# Swapping side chains on a minibinder for a Kribbella DUF3800 protein

The target was a DUF3800 family protein from Kribbella sp. VKM Ac-2568.

Target sequence: MPVHVFVDENKSRGLTLAAAHVPADEVAVNRKALRSLLLPGQERLHFNNETHARRQRIIEVIKGFHLMVDLYRADTDTLAARHLCLQGIVRDIAPTAERLVIERDESILAQDRRLLHEARDRFGCFDTLRWDLLVPKADPLLWVPDAVVWSWVRGGRWRQAVAPFCQLRQV

Starting minibinder: MTLKEIWEKFKKLVGKKGSSKGIKKAIKKLAKSKNPQERLTAYQFKRDYAQVKGKGFKEFEEKIIKNFLK

Structure prediction before any mutation:
């Protein structure tokens, strides 16, 4: 079964990357559900900027999806740590994923492109895995790892809400 | 259905021996499930089992449980 993978990061306590795995044949219906959560004038969901009431609503919609989220941690927030986490993601998704979408960061774009090109070659998915670096408004499925990684890092009831579909991964 | 619930279902499919053939058969069955969540999970179990490089069911289970959120 082909999957699409959507990645976002959180830097609050070191570095955490969330990789959300979604069935490829469900991406369109899931995007529609996420867009329906937008308030008038809002172009994207950004979980850190939402009220707790809206956060709970967003998580309930995400819980209705078929998804699994892998979490990758490093103790430091460095480019090297980010790239080790991204390599771990490509390693783990290479057998199943046809598309990897990562939130675009203009300040490190060339470095990210080089890393992703090398990782596909290293893990034998050069011909099977496509990657895209997109801004959040371009793909609502990027709002999913944003919500999940925030909830995980926040802890308590927020972590409990996402835990049933999350797993920790070794980098 | 939670990852923990799918793991418990998977263990029943593997059987008491936890043999390599039992694990591979259980992964194939889960990968053909009508439930997309079970199919997603089957591919992750296949990856995790490959990463223990044939050490056996105990090492596979420890890897899965380490990855679960509590």
């Amino acid at each position: 079964m082909p999957v699409h993978v959507f990645v976002d990061e959180n830097k609050s306590r070191g570095l955490t990357l969330a990789a959300a795995h979604v069935p490829a044949d469900e991406v369109a219906v899931n995007r529609k559900a996420l867009r329906s959560l937008l308030l008038p004038g809002q172009e994207r969901l950004h979980f850190n900027n939402e009220t707790h009431a809206r956060r709970q609503r967003i998580i309930e919609v995400i819980k209705g999806f078929h998804l699994m989220v892998d979490l990758y941690r490093a103790d430091t927030d460095t480019l090297a740590a980010r790239h080790l986490c991204l390599q771990g993601i490509v390693r783990d998704i290479a057998p199943t994923a046809e598309r990897l979408v990562i939130e675009r960061d203009e300040s490190i774009l060339a470095q990210d492109r080089r890393l992703l090109h090398e990782a596909r070659d290293r893990f034998g998915c050069f011909d099977t895995l496509r990657w895209d670096l997109l801004v959040p408004k371009a793909d609502p499925l990027l709002w999913v790892p944003d919500a999940v990684v925030w909830s995980w890092v926040r802890g308590g009831r927020w972590r409990q809400a996402v835990a049933p579909f999350c797993q920790l991964r070794q980098v | 259905m939670t990852l923990k619930e799918i793991w418990e279902k998977f263990k029943k499919l593997v059987g008491k021996k936890g043999s390599s053939k039992g694990i591979k058969k259980a992964i194939k069955k889960l990968a053909k499930s009508k439930n997309p969540q079970e199919r997603l999970t089957a591919y992750q179990f296949k990856r995790d089992y490959a990463q223990v490089k044939g050490k056996g069911f105990k090492e596979f289970e420890e890897k899965i449980i380490k990855n679960f959120l509590k």

Every structure and outcome here reflects a prediction model's view of the interface, and none was measured in a lab.

## The third helix and the chain ends

Under the first swaps, glutamate in place of Tyr43 and histidine in place of Asp48, predicted affinity fell sharply. In the starting template, Tyr43 had hydrogen-bonded to the backbone of the target's Met1 and rested against its Thr96, while Asp48 formed a salt bridge with its Arg169. The candidate could not be placed reliably, perhaps because this template had little else to make up for those losses.

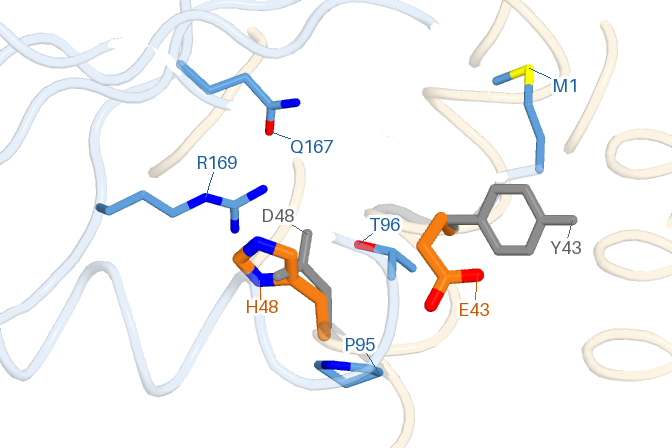
Glu43 and His48 overlaid on the template's pose near the target's Met1, Thr96 and Arg169, with old side chains gray, new ones orange and target residues blue. Each close-up shows one of several predicted models, with close polar atoms joined by dashes; the text counts only contacts that most of the models share.

With alanine in place of Leu3 and glycine in place of Arg39, the binder was predicted to badly underperform the template. Leu3 had nestled against the target's Met68, Phe165 and Gln167, and Arg39 against its Met1. No dependable pose emerged. Both swaps removed contact surface, and glycine may also have loosened the third helix.

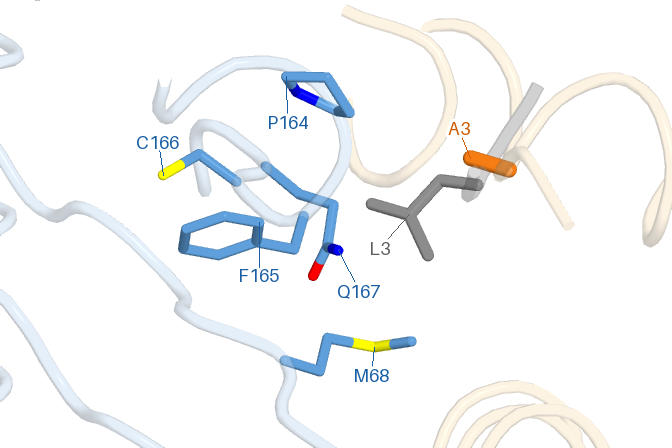
Alanine in place of Leu3, with the target's Met68, Pro164, Phe165 and Gln167.

When aspartate went in for Asn35 and glutamate for Asp48, predicted binding went down. Position 35 made no lasting contact either way, and Glu48 kept the salt bridge to the target's Arg169. But the binder shifted: Arg39 paired with the target's Asp25, while Leu3 left its Met68 and Gln167. The longer acid may have required a less comfortable fit.

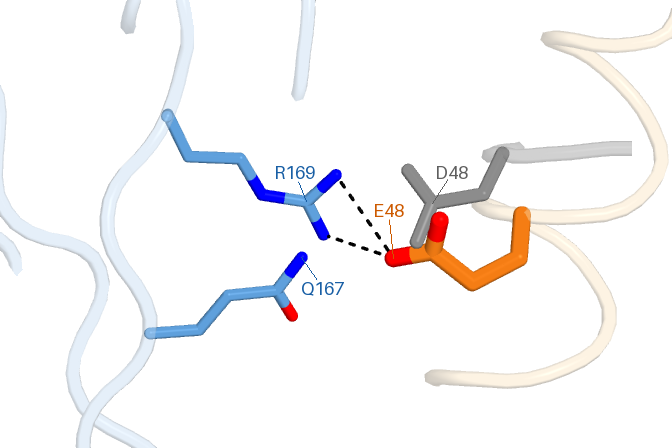
Glutamate in place of Asp48, beside the target's Gln167 and Arg169.

Against the target, the candidate with glutamate in place of Gln51 and tyrosine in place of Leu69 performed far better than the template in the prediction. Gln51 had only grazed the target's Asp92. Glu51, though near that like charge, formed a salt bridge with the target's Arg169 and hydrogen-bonded to the backbone of its Gln170. Tyr69, in the binder's tail, gave up leucine's contacts with the target's Trp152, Ala163, Cys166 and Leu168. The new charge pair seemed the likelier source of the gain, and both swaps entered the template.

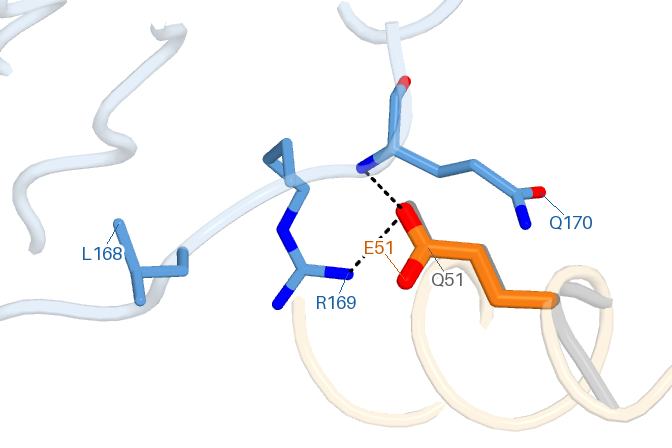
Glutamate in place of Gln51, with the old binder overlaid on the new pose beside the target's Leu168, Arg169 and Gln170.

Under asparagine in place of Leu3 and leucine in place of Tyr69, modelled affinity went up. Leu3 had by now only brushed the target's Pro164, whereas asparagine's amide could hydrogen-bond to that residue's backbone. The restored Leu69 found no stable contact, which pointed to position 3 without proving it responsible. Tyr43 also traded its bond to the target's Met1 backbone for one to the Asp92 backbone. This candidate became the template.

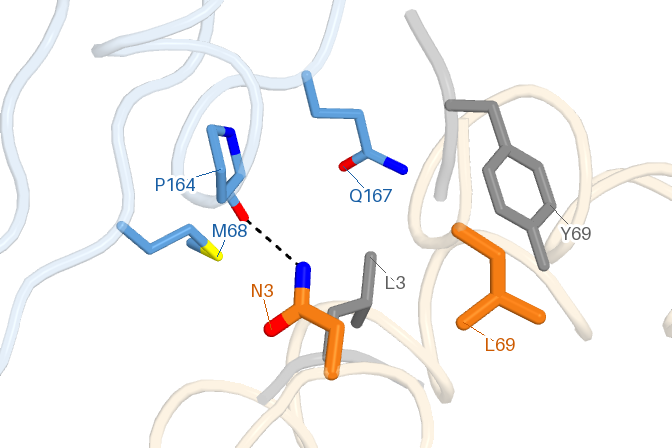
Asparagine in place of Leu3 and leucine in place of Tyr69, with the target's Met68, Pro164 and Gln167.

## Around the target's His66 and Gln167

With isoleucine in place of Gln37, glutamine in place of Arg39, tyrosine in place of Arg47 and threonine in place of Asn67, the binder was expected to fall far short of the template. Gln37 had hydrogen-bonded to the target's Leu67 backbone, which isoleucine's side chain cannot do, and Arg47 had formed a salt bridge with its Asp70. Arg39 and Asn67 had touched the target's Met1 and Gln167, respectively. The pose became uncertain, and no single swap could be blamed.

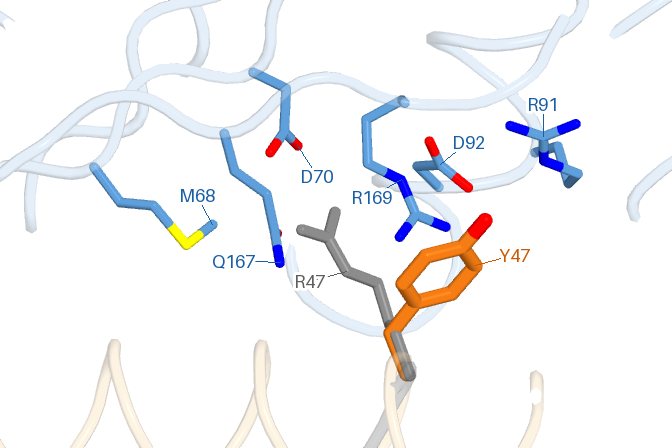
Tyrosine in place of Arg47, overlaid on the template's pose near the target's Asp70, Asp92, Gln167 and Arg169.

Putting serine in place of Pro36 and leucine in place of Asp48 lowered predicted binding. Ser36 kept proline's contact with the target's His66 and added a hydrogen bond to its Glu26. Leu48, however, could not reproduce aspartate's hydrogen bond to the target's Gln167, and Gln44 lost its snug fit there too. Those losses may have outweighed the new bond.

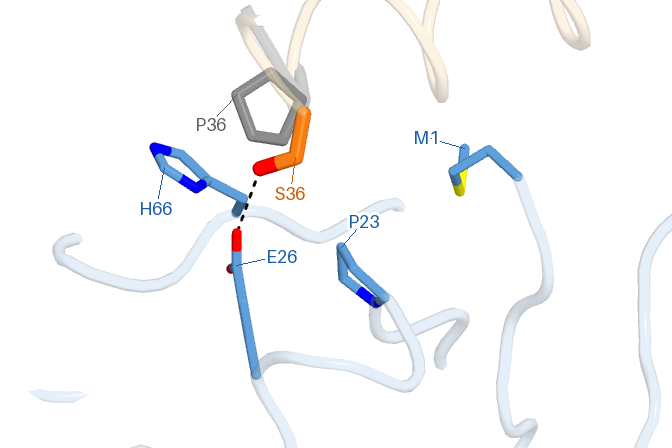
Serine in place of Pro36, near the target's Glu26 and His66.

The candidate with aspartate in place of Pro36 and phenylalanine in place of Leu40 performed far worse than the template in the model. Asp36 lost the contact with the target's His66 and put a negative charge near its Glu26. Phe40 kept leucine's neighbours on the target and also reached its Met68, yet Asn3 and Gln37 lost their hydrogen bonds to the target's backbone. Repulsion, extra bulk or both probably disturbed the fit.

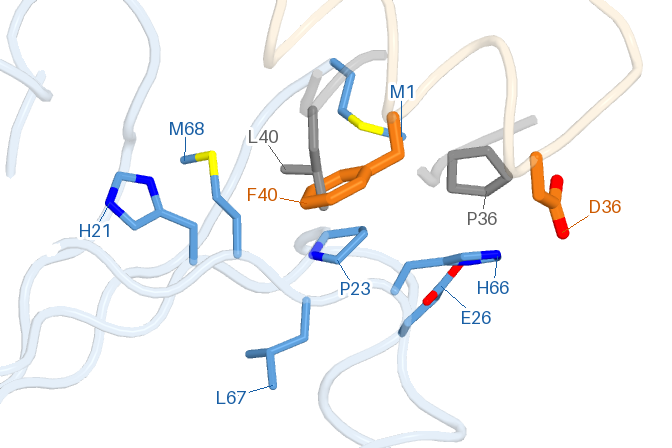
Asp36 and Phe40 among the target's Met1, Pro23, Glu26, His66, Leu67 and Met68.

Under glutamine in place of Pro36, serine in place of Gln37, glutamine in place of Tyr43 and threonine in place of Gln44, computed affinity dropped steeply. The old residues had spanned much of the target's surface: Pro36 at His66, Gln37 at the Leu67 backbone, Tyr43 at Asp92, Pro95 and Thr96, and Gln44 at Met68 and Gln167. The model settled on no trustworthy arrangement, possibly because so many anchors changed together.

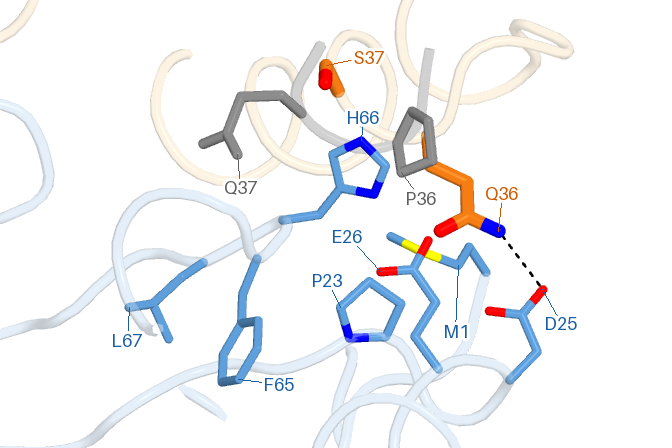
Glutamine in place of Pro36 and serine in place of Gln37, near the target's Glu26, Phe65, His66 and Leu67.

## Between the target's Met68 and Arg169

With histidine in place of Arg47 and valine in place of Glu51, the binder trailed the template by a wide predicted margin. The salt bridges from Arg47 to the target's Asp70 and from Glu51 to its Arg169 vanished. The binder docked differently, with His47 merely skimming the target's His66 and Val51 holding nothing. The charged pair had probably helped orient the helix.

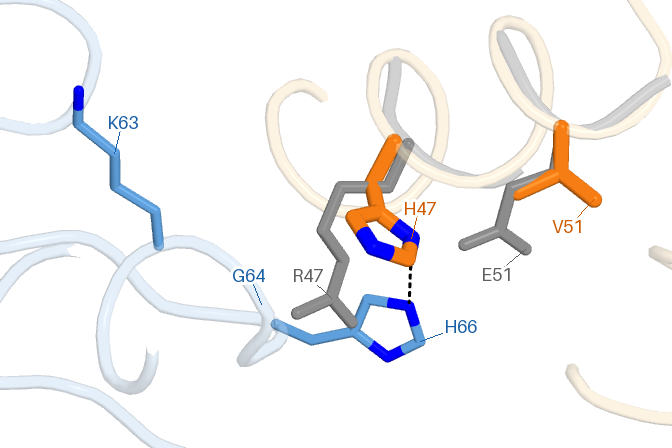
His47 and Val51, with the old binder overlaid on the new pose near the target's Lys63, Gly64 and His66.

When arginine went in place of Thr41, glutamate in place of Tyr43, alanine in place of Gln44 and histidine in place of Asp48, predicted binding rose. Thr41 had lacked a steady partner, but the longer arginine lay against the target's Met68 and hydrogen-bonded to its Leu67 backbone. Glu43 retained only the contact with the target's Thr96, and Ala44 only that with its Met68. His48 preserved the bond to its Gln167, and Asn3 settled against its Pro164.

All four swaps joined the template. Glu43 and His48 were the very pair from the first candidate, so their effect apparently depended on context. Glu51 now engaged the target's Arg169, and Arg41 offered a fresh anchor, either of which could have helped.

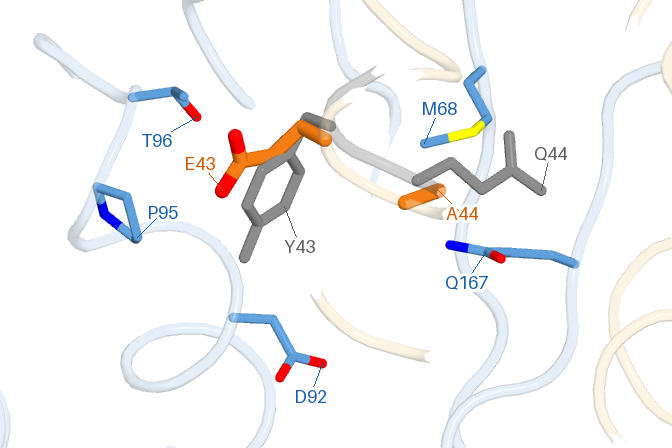
Glutamate in place of Tyr43 and alanine in place of Gln44, with the target's Met68, Asp92, Thr96 and Gln167.

Against the target, the candidate with leucine in place of both Arg47 and Phe68 was predicted to perform much worse than the template. Arg47 had by this point been hydrogen-bonding to the target's Asp92 backbone, and Phe68, on the fourth helix, leaned on its Gln167. No convincing pose remained. Leucine offers neither arginine's hydrogen-bond donors nor phenylalanine's broad face, so either loss could have mattered.

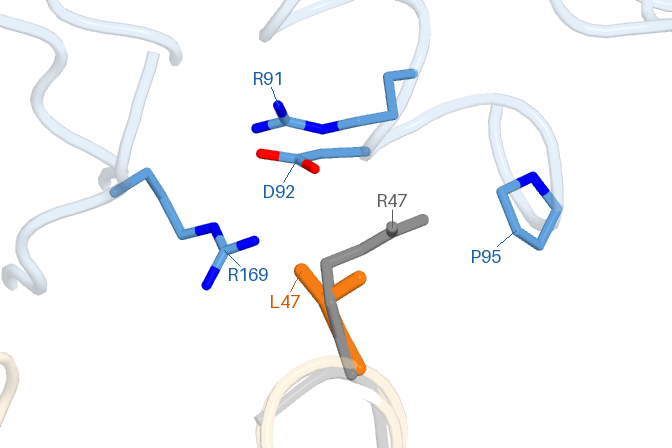
Leucine in place of Arg47, overlaid on the template's pose near the target's Arg91, Asp92, Pro95 and Arg169.

Under tyrosine in place of Arg41 and arginine in place of Glu51, expected affinity plunged. Arg41 had gripped the target's Leu67 backbone and Met68, and Glu51 had paired with its Arg169. The candidate's position was unresolved, but reversing the charge at 51 would plausibly have turned attraction into repulsion.

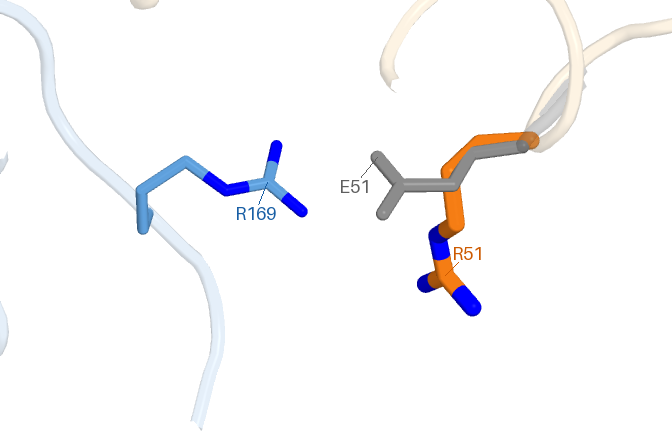
Arginine in place of Glu51, overlaid on the template's pose beside the target's Arg169.

## The target's exposed backbone

With leucine in place of Asn3 and threonine in place of Gln37, the binder heavily underperformed the template in the prediction. Asn3 had bonded to the target's backbone at Pro164 and Cys166, and Gln37 at Phe65 and Leu67. Both replacements made only glancing contact, the pose shifted, and Arg41 lost its own bond to the target's Leu67. Leucine has no polar side-chain group, and threonine was probably too short.

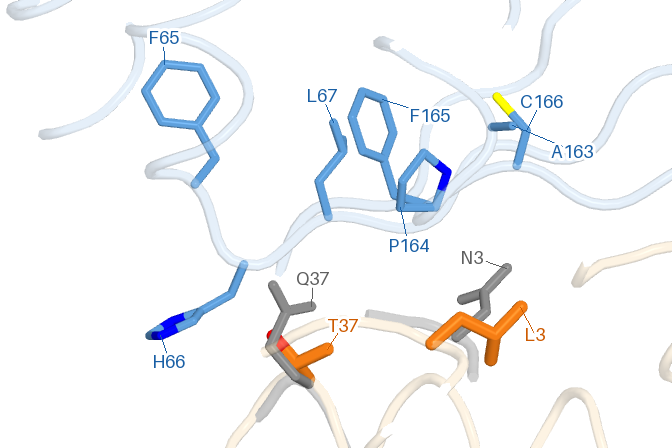
Leu3 and Thr37 near the target's Phe65, His66, Leu67, Pro164 and Cys166.

Putting glycine in place of Asn3 and serine in place of Arg47 sent predicted binding far down. Glycine had no side chain to offer the target's Phe165 or Cys166, and serine likely could not reach its Asp92 backbone as arginine had. The model could not dock this candidate with any certainty.

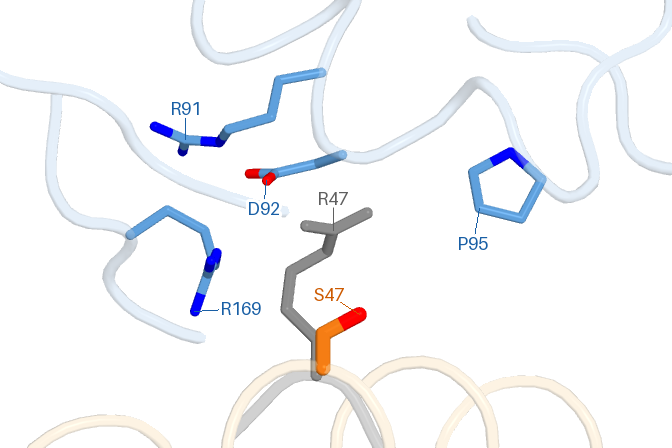
Serine in place of Arg47, overlaid on the template's pose near the target's Asp92, Pro95 and Arg169.

## What this target wants

The best design was the template carrying Asn3, Arg41, Glu43, Ala44, His48 and Glu51. It had a confidently modelled interface and was predicted to bind far better than the starting design.

Final minibinder: MTNKEIWEKFKKLVGKKGSSKGIKKAIKKLAKSKNPQERLRAEAFKRHYAEVKGKGFKEFEEKIIKNFLK

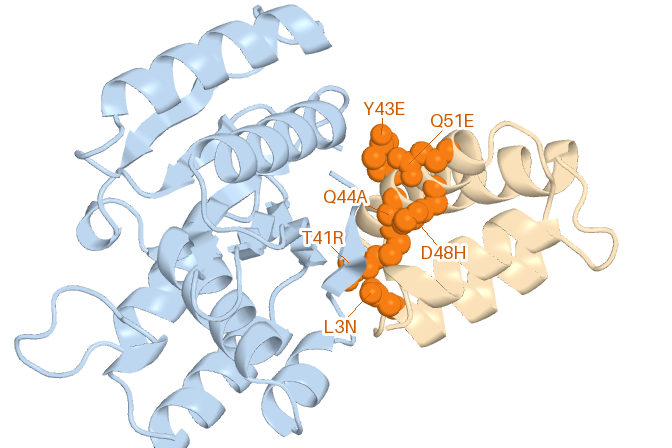
The final complex, with the target pale blue, the binder pale orange and side chains that differ from the start as orange spheres.

Swaps always came in groups, so each preference is an inference. The predictions favored polar side chains that reach the target's backbone: Asn3 at Pro164 and Cys166, Gln37 at Phe65 and Leu67, Arg41 at Leu67, and Arg47 at Asp92. They also favored an acid at binder position 51, facing the target's Arg169, and a hydrogen-bonding residue at 48, facing its Gln167. Modest nonpolar residues filled in between, with Pro36 against the target's His66, Leu40 against its Met1 and Leu67, and Ala44 against its Met68.

The predictions argued against replacing Arg47, shortening Gln37, shrinking position 3, or putting valine or arginine at 51. They also disfavored an acid at 36, near the target's Glu26, combined with extra bulk at 40. Glu43 and His48 were favored only alongside the other changes, so swaps here are best judged in the template that will carry them.